Scientist: The target is the DNA-binding transcriptional regulator Cro from Rhizobacter sp. OV335: MRAMNYADILDHFGTQVAAAQALKINQSNLSDWKGRGSIPPLRQLELEALTAGKLKAGSECDKFRVPGHQAA

The starting nanobody, numbered sequentially along its chain, is: QVQLVESGGGSVQAGGSLRLSCAASGNVSILQLMGWFRQGPGKEREGVASILKAVDATYYTDSVKGRFTISQDNAKNTIYLQMNSLKPEDTAMYFCAGIGDGLIPSGGGTPYAYWGRGTQVTVSS

Predicted structure:
Amino acid sequence: MRAMNYADILDHFGTQVAAAQALKINQSNLSDWKGRGSIPPLRQLELEALTAGKLKAGSECDKFRVPGHQAA
Amino acid sequence: QVQLVESGGGSVQAGGSLRLSCAASGNVSILQLMGWFRQGPGKEREGVASILKAVDATYYTDSVKGRFTISQDNAKNTIYLQMNSLKPEDTAMYFCAGIGDGLIPSGGGTPYAYWGRGTQVTVSS
């Protein structure tokens, strides 16, 4: 499954500054994500929550949510 | 480094309530996600609830939804677990845990990097 990418974030928020403000981070972090081609997993979860699921966290983020019957 | 210290455990009758606290100290700014895990006798450790601190988003395992509430007080660097309508099956050692993006091991492993020593909750029928 495809995690959200930089373009998806900009499409939702309009500008890099607006996205950075919503996350309360420096916009240079978003520039780093663009250069790397990936969004850090916990930032993906934050963006999913902020956007009420309009941006989707990738499946690699599932292990950071509370698993129902699996630990560690 | 970060230290996590749980408190508030104890013994209670079924139907009762307890409130757990987990105080974080040290370099707490690196923690993006905190949560509660539990391990009952002879069982694997399981996730109970977690909170994304920056956005106050919460997640719960199905067996505690509607009964347990995770919350935070960022001025005290503390998260809480309010446990209502307790059942004997909630009996476990409860652990506080935390992680941030810079702490995730490249080779995999447990998703949480910091762990408290745990606090015992015992619910009698």
């Amino acid at each position: 499954m495809r995690a959200m990418n930089y373009a998806d974030i900009l499409d939702h928020f309009g500008t890099q500054v607006a996205a950075a403000q919503a996350l309360k981070i420096n916009q240079s972090n978003l520039s780093d994500w663009k250069g790397r081609g990936s969004i850090p997993p916990l930032r993906q979860l934050e963006l999913e929550a902020l956007t009420a699921g309009k941006l989707k966290a990738g499946s690699e983020c599932d292990k950071f949510r509370v698993p129902g019957h699996q630990a560690a | 480094q970060v230290q996590l210290v749980e408190s508030g455990g104890g013994s209670v009758q079924a139907g009762g309530s307890l409130r757990l606290s987990c105080a974080a100290s040290g370099n707490v700014s690196i923690l993006q996600l905190m949560g509660w895990f539990r391990q009952g006798p002879g069982k694997e450790r399981e996730g109970v609830a977690s909170i994304l601190k920056a956005v106050d988003a919460t997640y719960y395992t199905d067996s505690v939804k509607g009964r347990f509430t995770i919350s935070q007080d960022n001025a005290k660097n503390t998260i809480y677990l309010q446990m209502n309508s307790l059942k004997p099956e909630d009996t476990a050692m409860y652990f506080c845990a935390g992680i941030g993006d810079g702490l995730i091991p490249s080779g995999g492993g447990t998703p949480y990097a910091y762990w408290g020593r745990g606090t015992q909750v015992t619910v009698s029928s």

Colleague: All structures and binding effects here are computed rather than measured.

Scientist: Take valine in place of Thr110, a CDR3 residue with no stable target contact. Better, worse or a tie?

Colleague: A predicted tie, so threonine stays. Valine rests against the target's Lys63 and Phe64, but that extra contact apparently adds little.

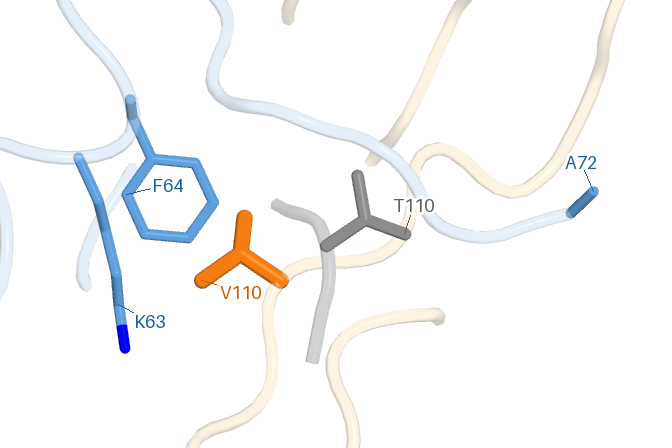
Valine (orange) in place of Thr110 (gray), with target Lys63, Phe64 and Ala72 in blue. In every panel, a dashed line is a polar contact in that particular model; the text follows the consensus of the predictions, so the two can differ.

Scientist: Would I regret ordering valine in place of Leu103, another CDR3 residue without a lasting contact?

Colleague: No, predicted binding improves, making this the running best. Valine makes no steady contact either, and binder Ile104 leaves target Phe64, so the contacts don't explain the gain.

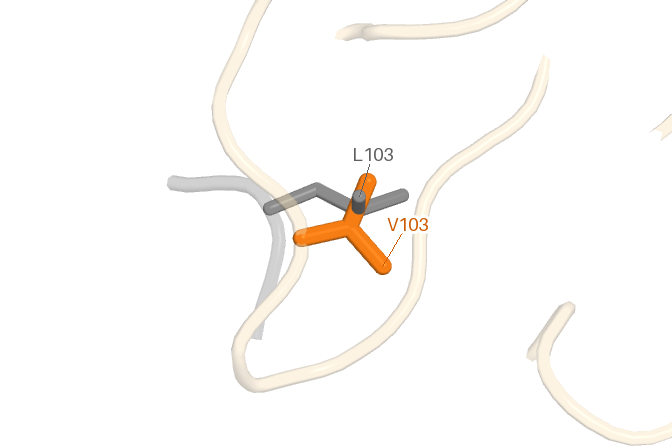
Valine in place of Leu103, with no target residue near enough to draw.

Scientist: Leu33 in CDR1 lies against target Leu42 and Phe64. Does serine in its place enhance binding?

Colleague: No, it reduces predicted binding. Serine keeps only Leu42, and the pose shifts, bringing binder Pro105 onto Phe64. A small polar side chain probably cannot bridge those hydrophobic residues as leucine does.

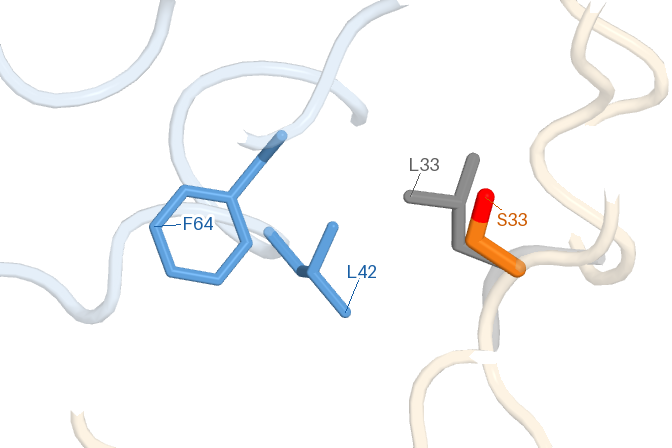
Serine in place of Leu33, with target Leu42 and Phe64.

Scientist: Tyr59 in CDR2 leans on target Arg65, and Tyr112 in CDR3 hydrogen-bonds to the backbone of target Phe64. Do glycine in place of Tyr59 and leucine in place of Tyr112 give tighter binding than the running best?

Colleague: No, modelled binding is far weaker. Gly59 only grazes target His69, and Leu112 has no stable contact. In the altered pose, binder Ser50 meets target Val66 but loses its backbone bond to Arg65, and binder Phe37 leaves target Pro67. Either missing tyrosine could be responsible.

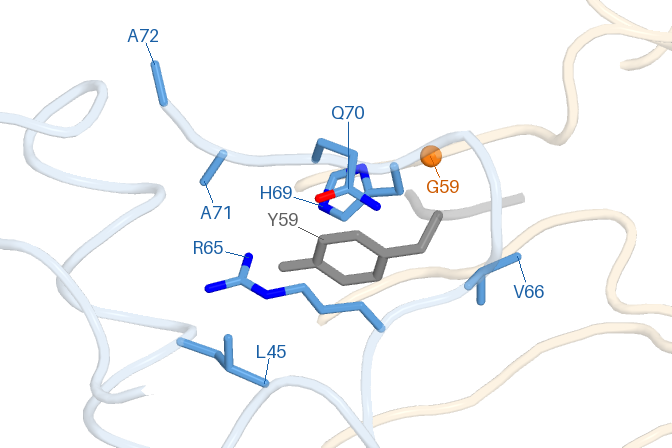
Glycine in place of Tyr59, with target residues including Arg65, Val66 and His69.

Scientist: How would you classify aspartate in place of Tyr112 alone, changing just that partner of target Phe64?

Colleague: Affinity-reducing, by prediction. Aspartate finds no lasting contact and the binder moves, suggesting that tyrosine's reach to the target backbone helps hold the pose.

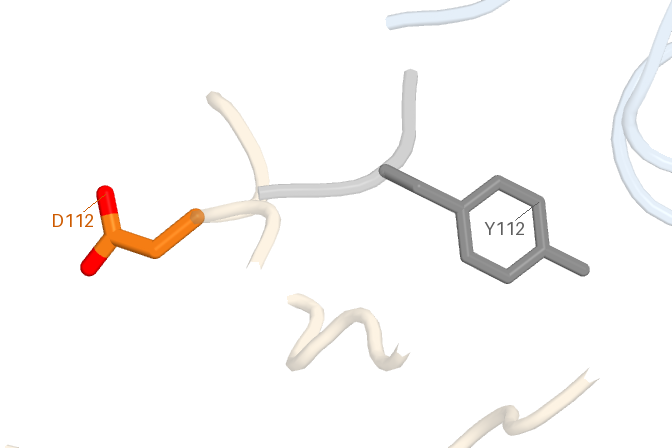
Aspartate in place of Tyr112, with the old binder laid onto the new pose and no target residue close enough to draw.

Scientist: Ala57 in CDR2 brushes target Ala49, and Ile99 in CDR3 brushes target Leu42. Is valine in place of Ala57, with threonine in place of Ile99, favourable or unfavourable?

Colleague: Favourable in the predictions, so both join the running best. Their own contacts stay faint, with Thr99 also grazing target Phe64. The binder resettles: its Ala54 meets target Glu46, and its Asp101 gains target Pro41 and a backbone hydrogen bond to Arg43. Binder Phe37 and Ser50 lose their holds on target Pro67 and Arg65. The new seating may explain the gain, but neither mutation can be credited alone.

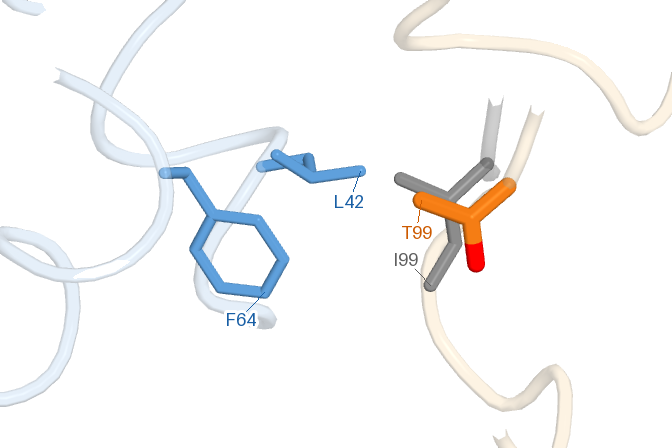
Threonine in place of Ile99, with target Leu42 and Phe64.

Scientist: Gln32 in CDR1 touches target Leu42 and hydrogen-bonds to Glu46. Is glutamate in its place better, worse or a tie?

Colleague: Worse, as computed. The Leu42 contact survives, but a negative charge now sits beside Glu46, probably replacing the hydrogen bond with repulsion.

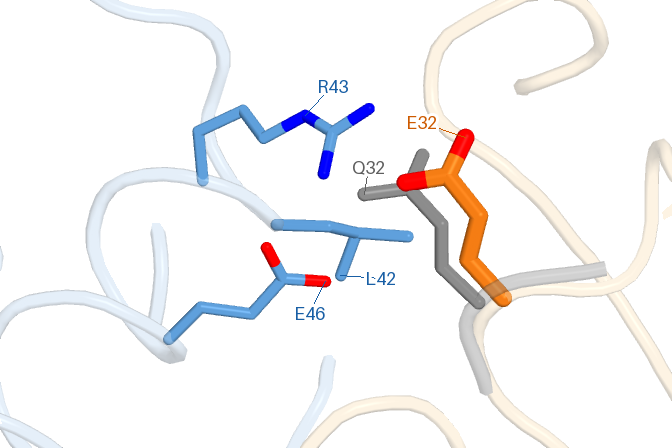
Glutamate in place of Gln32, with target Leu42, Arg43 and Glu46.

Scientist: Asp101 in CDR3 nestles against target Pro40, Pro41 and Leu42, bonding to the backbone of Leu42 and Arg43. Gly109, also in CDR3, skims target Gln70. Would I regret phenylalanine in place of Asp101 plus asparagine in place of Gly109?

Colleague: Probably, since predicted binding gets much worse. Phe101 keeps only Pro40 and Asn109 holds nothing, although binder Phe37 regains target Pro67. Aspartate suits the exposed backbone amides at a helix's start, so losing it is the likelier cause, though the mutations aren't separated.

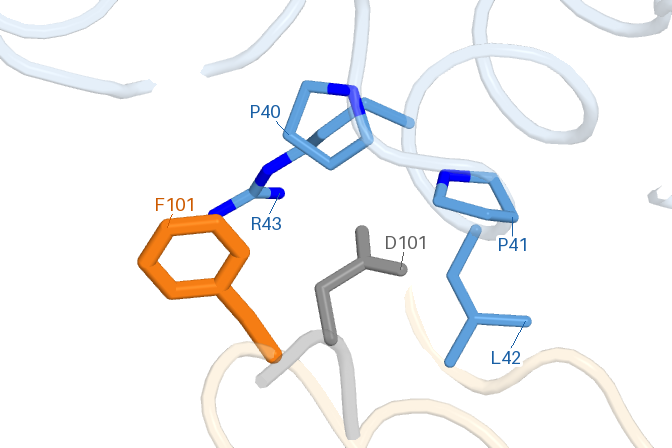
Phenylalanine in place of Asp101, with target Pro40, Pro41, Leu42 and Arg43.

Scientist: Ser50 in CDR2 just reaches target Pro67. Does leucine in its place enhance binding?

Colleague: No, it sharply reduces modelled binding. Leucine presses against Pro67, while binder Asp101 loses target Pro41. The extra bulk may disturb the fit elsewhere.

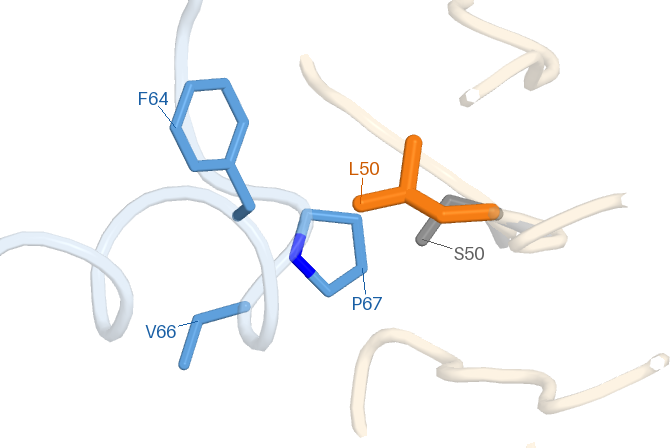
Leucine in place of Ser50, with target Phe64, Val66 and Pro67.

Scientist: At that same light contact, does glutamate in place of Ser50 bind more tightly than the running best?

Colleague: No, binding is expected to be far weaker. Glutamate contacts target Arg65 and Val66 and bonds to the Val66 backbone, but the pose changes. Binder Val57 settles on target Ala49 as Val55 leaves it, binder Tyr59 trades target Arg65 for His69, and binder Ala54 loses target Glu46. Again, there seems to be little room here.

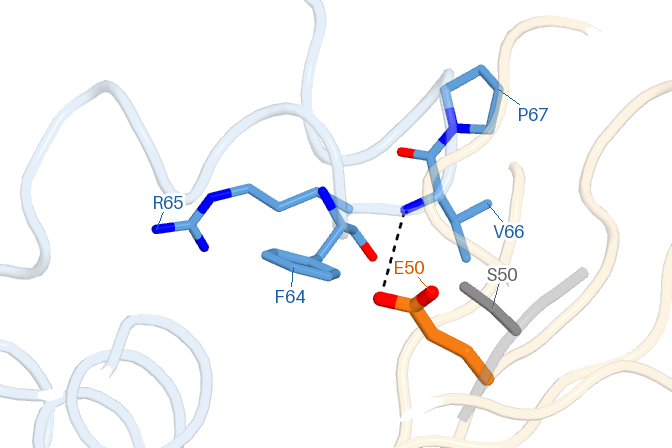
Glutamate in place of Ser50, with target Phe64, Arg65, Val66 and Pro67.

Scientist: Binder Gln32 touches target Leu42 and bonds to Glu46, which Ala54 in CDR2 also contacts. Classify asparagine in place of Gln32 with histidine in place of Ala54.

Colleague: Strongly affinity-reducing, by prediction. Asn32 keeps both interactions and His54 adds a hydrogen bond to Glu46. However, binder Asp101 loses target Pro41 and Leu42, including the Leu42 backbone bond, while gaining a salt bridge to Arg43. That trade may be the cost, and either mutation could cause it.

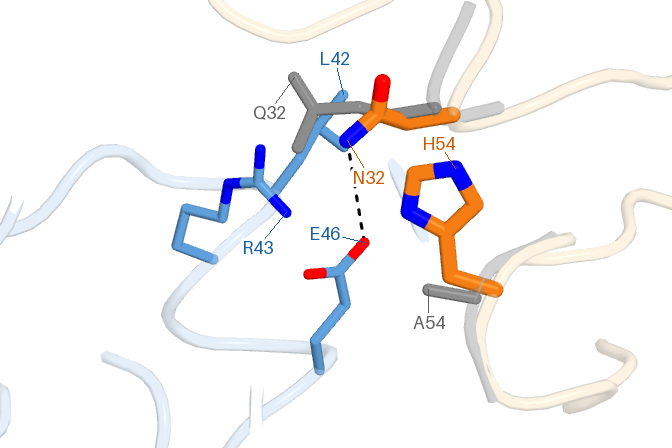
Asparagine in place of Gln32 and histidine in place of Ala54, with target Leu42, Arg43 and Glu46.

Scientist: Is arginine in place of Gln32, beside target Leu42 and Glu46, favourable or unfavourable?

Colleague: Unfavourable, as modelled. Arginine keeps Leu42 and forms a salt bridge with Glu46, but lies against the target's positive Arg43. Binder Asp101 again trades Pro41 and Leu42 for a salt bridge with Arg43. Repulsion and that disturbance probably outweigh the new charge pairs.

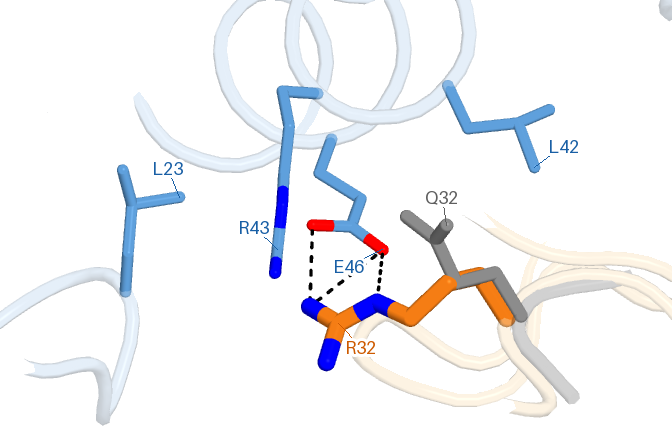
Arginine in place of Gln32, with target Leu23, Leu42, Arg43 and Glu46.

Scientist: And histidine in place of Gln32, at those same contacts: better, worse or a tie?

Colleague: Far worse in the predictions. Histidine only skims target Leu42, Arg43 and Glu46, and binder Asp101 loses target Pro40, Pro41 and the Leu42 backbone bond. The rigid ring seems unable to reproduce glutamine's fit.

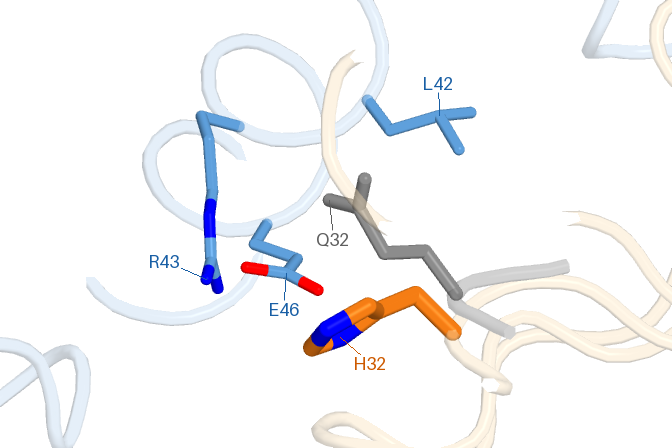
Histidine in place of Gln32, with target Leu42, Arg43 and Glu46.

Scientist: Would I regret tyrosine in place of Asp101, which holds the target backbone at Leu42 and Arg43?

Colleague: Probably, as computed binding falls steeply. Tyrosine touches target Leu42 and hydrogen-bonds to Arg43 and Glu46, but the backbone bonds vanish. The pose shifts, and binder Gln32 and Ala54 lose their contacts. This supports a need for compact aspartate at the helix's start.

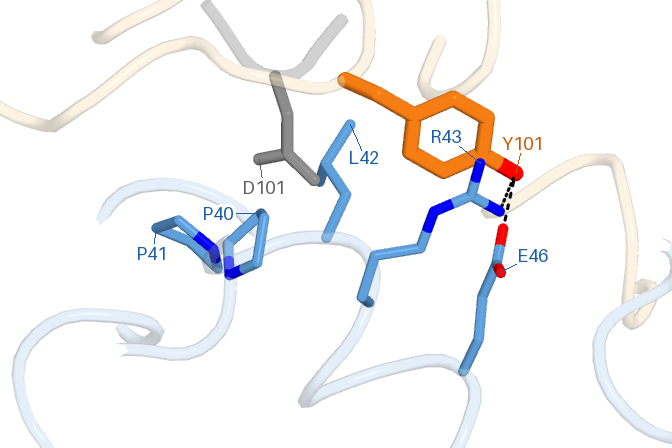
Tyrosine in place of Asp101, with target Pro40, Pro41, Leu42, Arg43 and Glu46.

Scientist: Binder Ala54 sits against target Glu46. Does arginine in its place enhance binding?

Colleague: No, predicted binding drops. Arginine still touches Glu46 and bonds to the backbone of target Leu23 and Lys24. However, it approaches the target's like-charged Arg43, and binder Gln32 loses its Glu46 bond, both plausible costs.

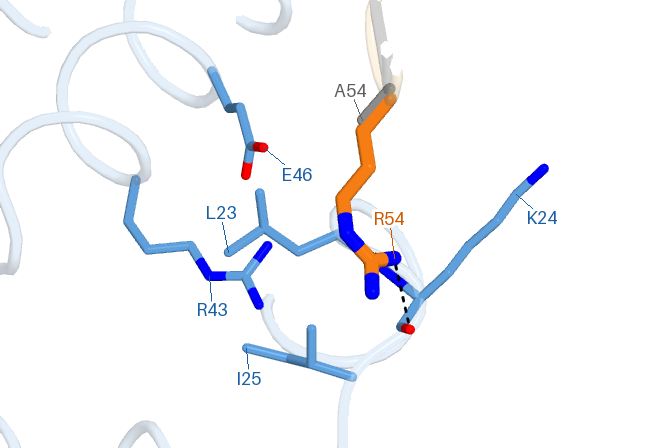
Arginine in place of Ala54, with target Leu23, Lys24, Ile25, Arg43 and Glu46.

Scientist: Pro111 in CDR3 rests on target Phe64. With valine in its place, does the variant bind more tightly than the running best?

Colleague: Yes, it is predicted to, and it becomes the running best. Valine keeps Phe64 and adds target Lys63. Broader nonpolar contact may help, though reaching those residues from binder position 110 brings no gain.

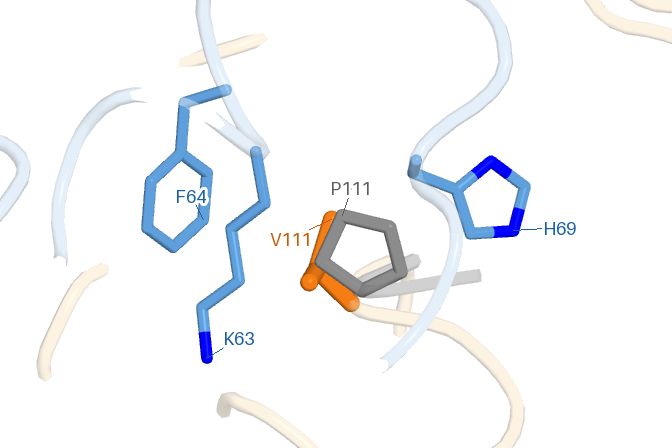
Valine in place of Pro111, with target Lys63, Phe64 and His69.

Scientist: Binder Gln32 still engages target Leu42 and Glu46, while Leu52 in CDR2 lies on target Leu45 and Glu46. Classify tryptophan in place of Gln32 with arginine in place of Leu52.

Colleague: Severely affinity-reducing, as computed. No reliable pose emerges, so the contacts can't be read. Excess bulk or a partly buried charge could be responsible.

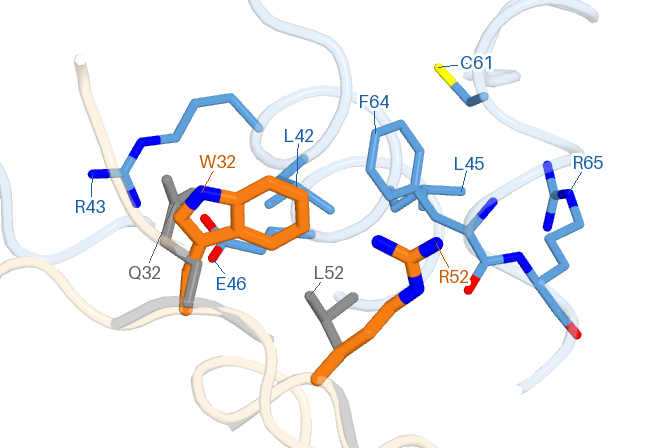
Tryptophan in place of Gln32 and arginine in place of Leu52, laid onto the earlier pose, with target residues including Leu42, Leu45 and Glu46.

Scientist: Pair arginine in place of Leu52, on that same patch, with alanine in place of Asp101, which touches target Pro40 and Leu42 and holds the helix backbone. Favourable or unfavourable?

Colleague: Very unfavourable by prediction, again without a trustworthy pose. Alanine's side chain cannot hydrogen-bond, and arginine may suit target Leu45 poorly, but their effects can't be separated.

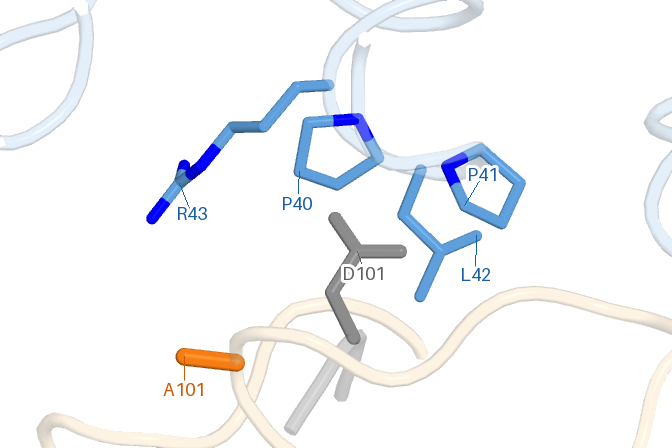
Alanine in place of Asp101, laid onto the earlier pose, with target Pro40, Pro41, Leu42 and Arg43.

Scientist: Which design is best overall?

Colleague: The one with valine in place of Ala57, Leu103 and Pro111, and threonine in place of Ile99. It has a confidently modelled interface and far better predicted binding than the start: QVQLVESGGGSVQAGGSLRLSCAASGNVSILQLMGWFRQGPGKEREGVASILKAVDVTYYTDSVKGRFTISQDNAKNTIYLQMNSLKPEDTAMYFCAGTGDGVIPSGGGTVYAYWGRGTQVTVSS

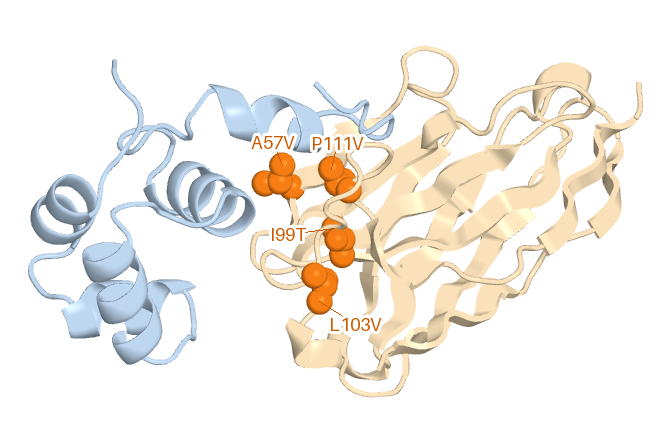
The final complex, with the target pale blue, the binder pale orange and the changed side chains as orange spheres.

Scientist: So what does this target want from a binder?

Colleague: The predictions favour binder Asp101 holding the target backbone at Leu42 and Arg43, and neutral binder Gln32 bonding to target Glu46. Around them, they favour hydrophobic or aromatic binder residues: Leu33, Ile104 and Val111 on target Phe64, Leu52 and Val55 along the target helix from Leu45 to Leu50, and Tyr59 on target Arg65 and Val66. They also favour keeping binder Tyr112 and small side chains at binder positions 50 and 54. They argue against rings at binder position 101, charge or bulk at 32, and new contacts that come at the expense of existing ones.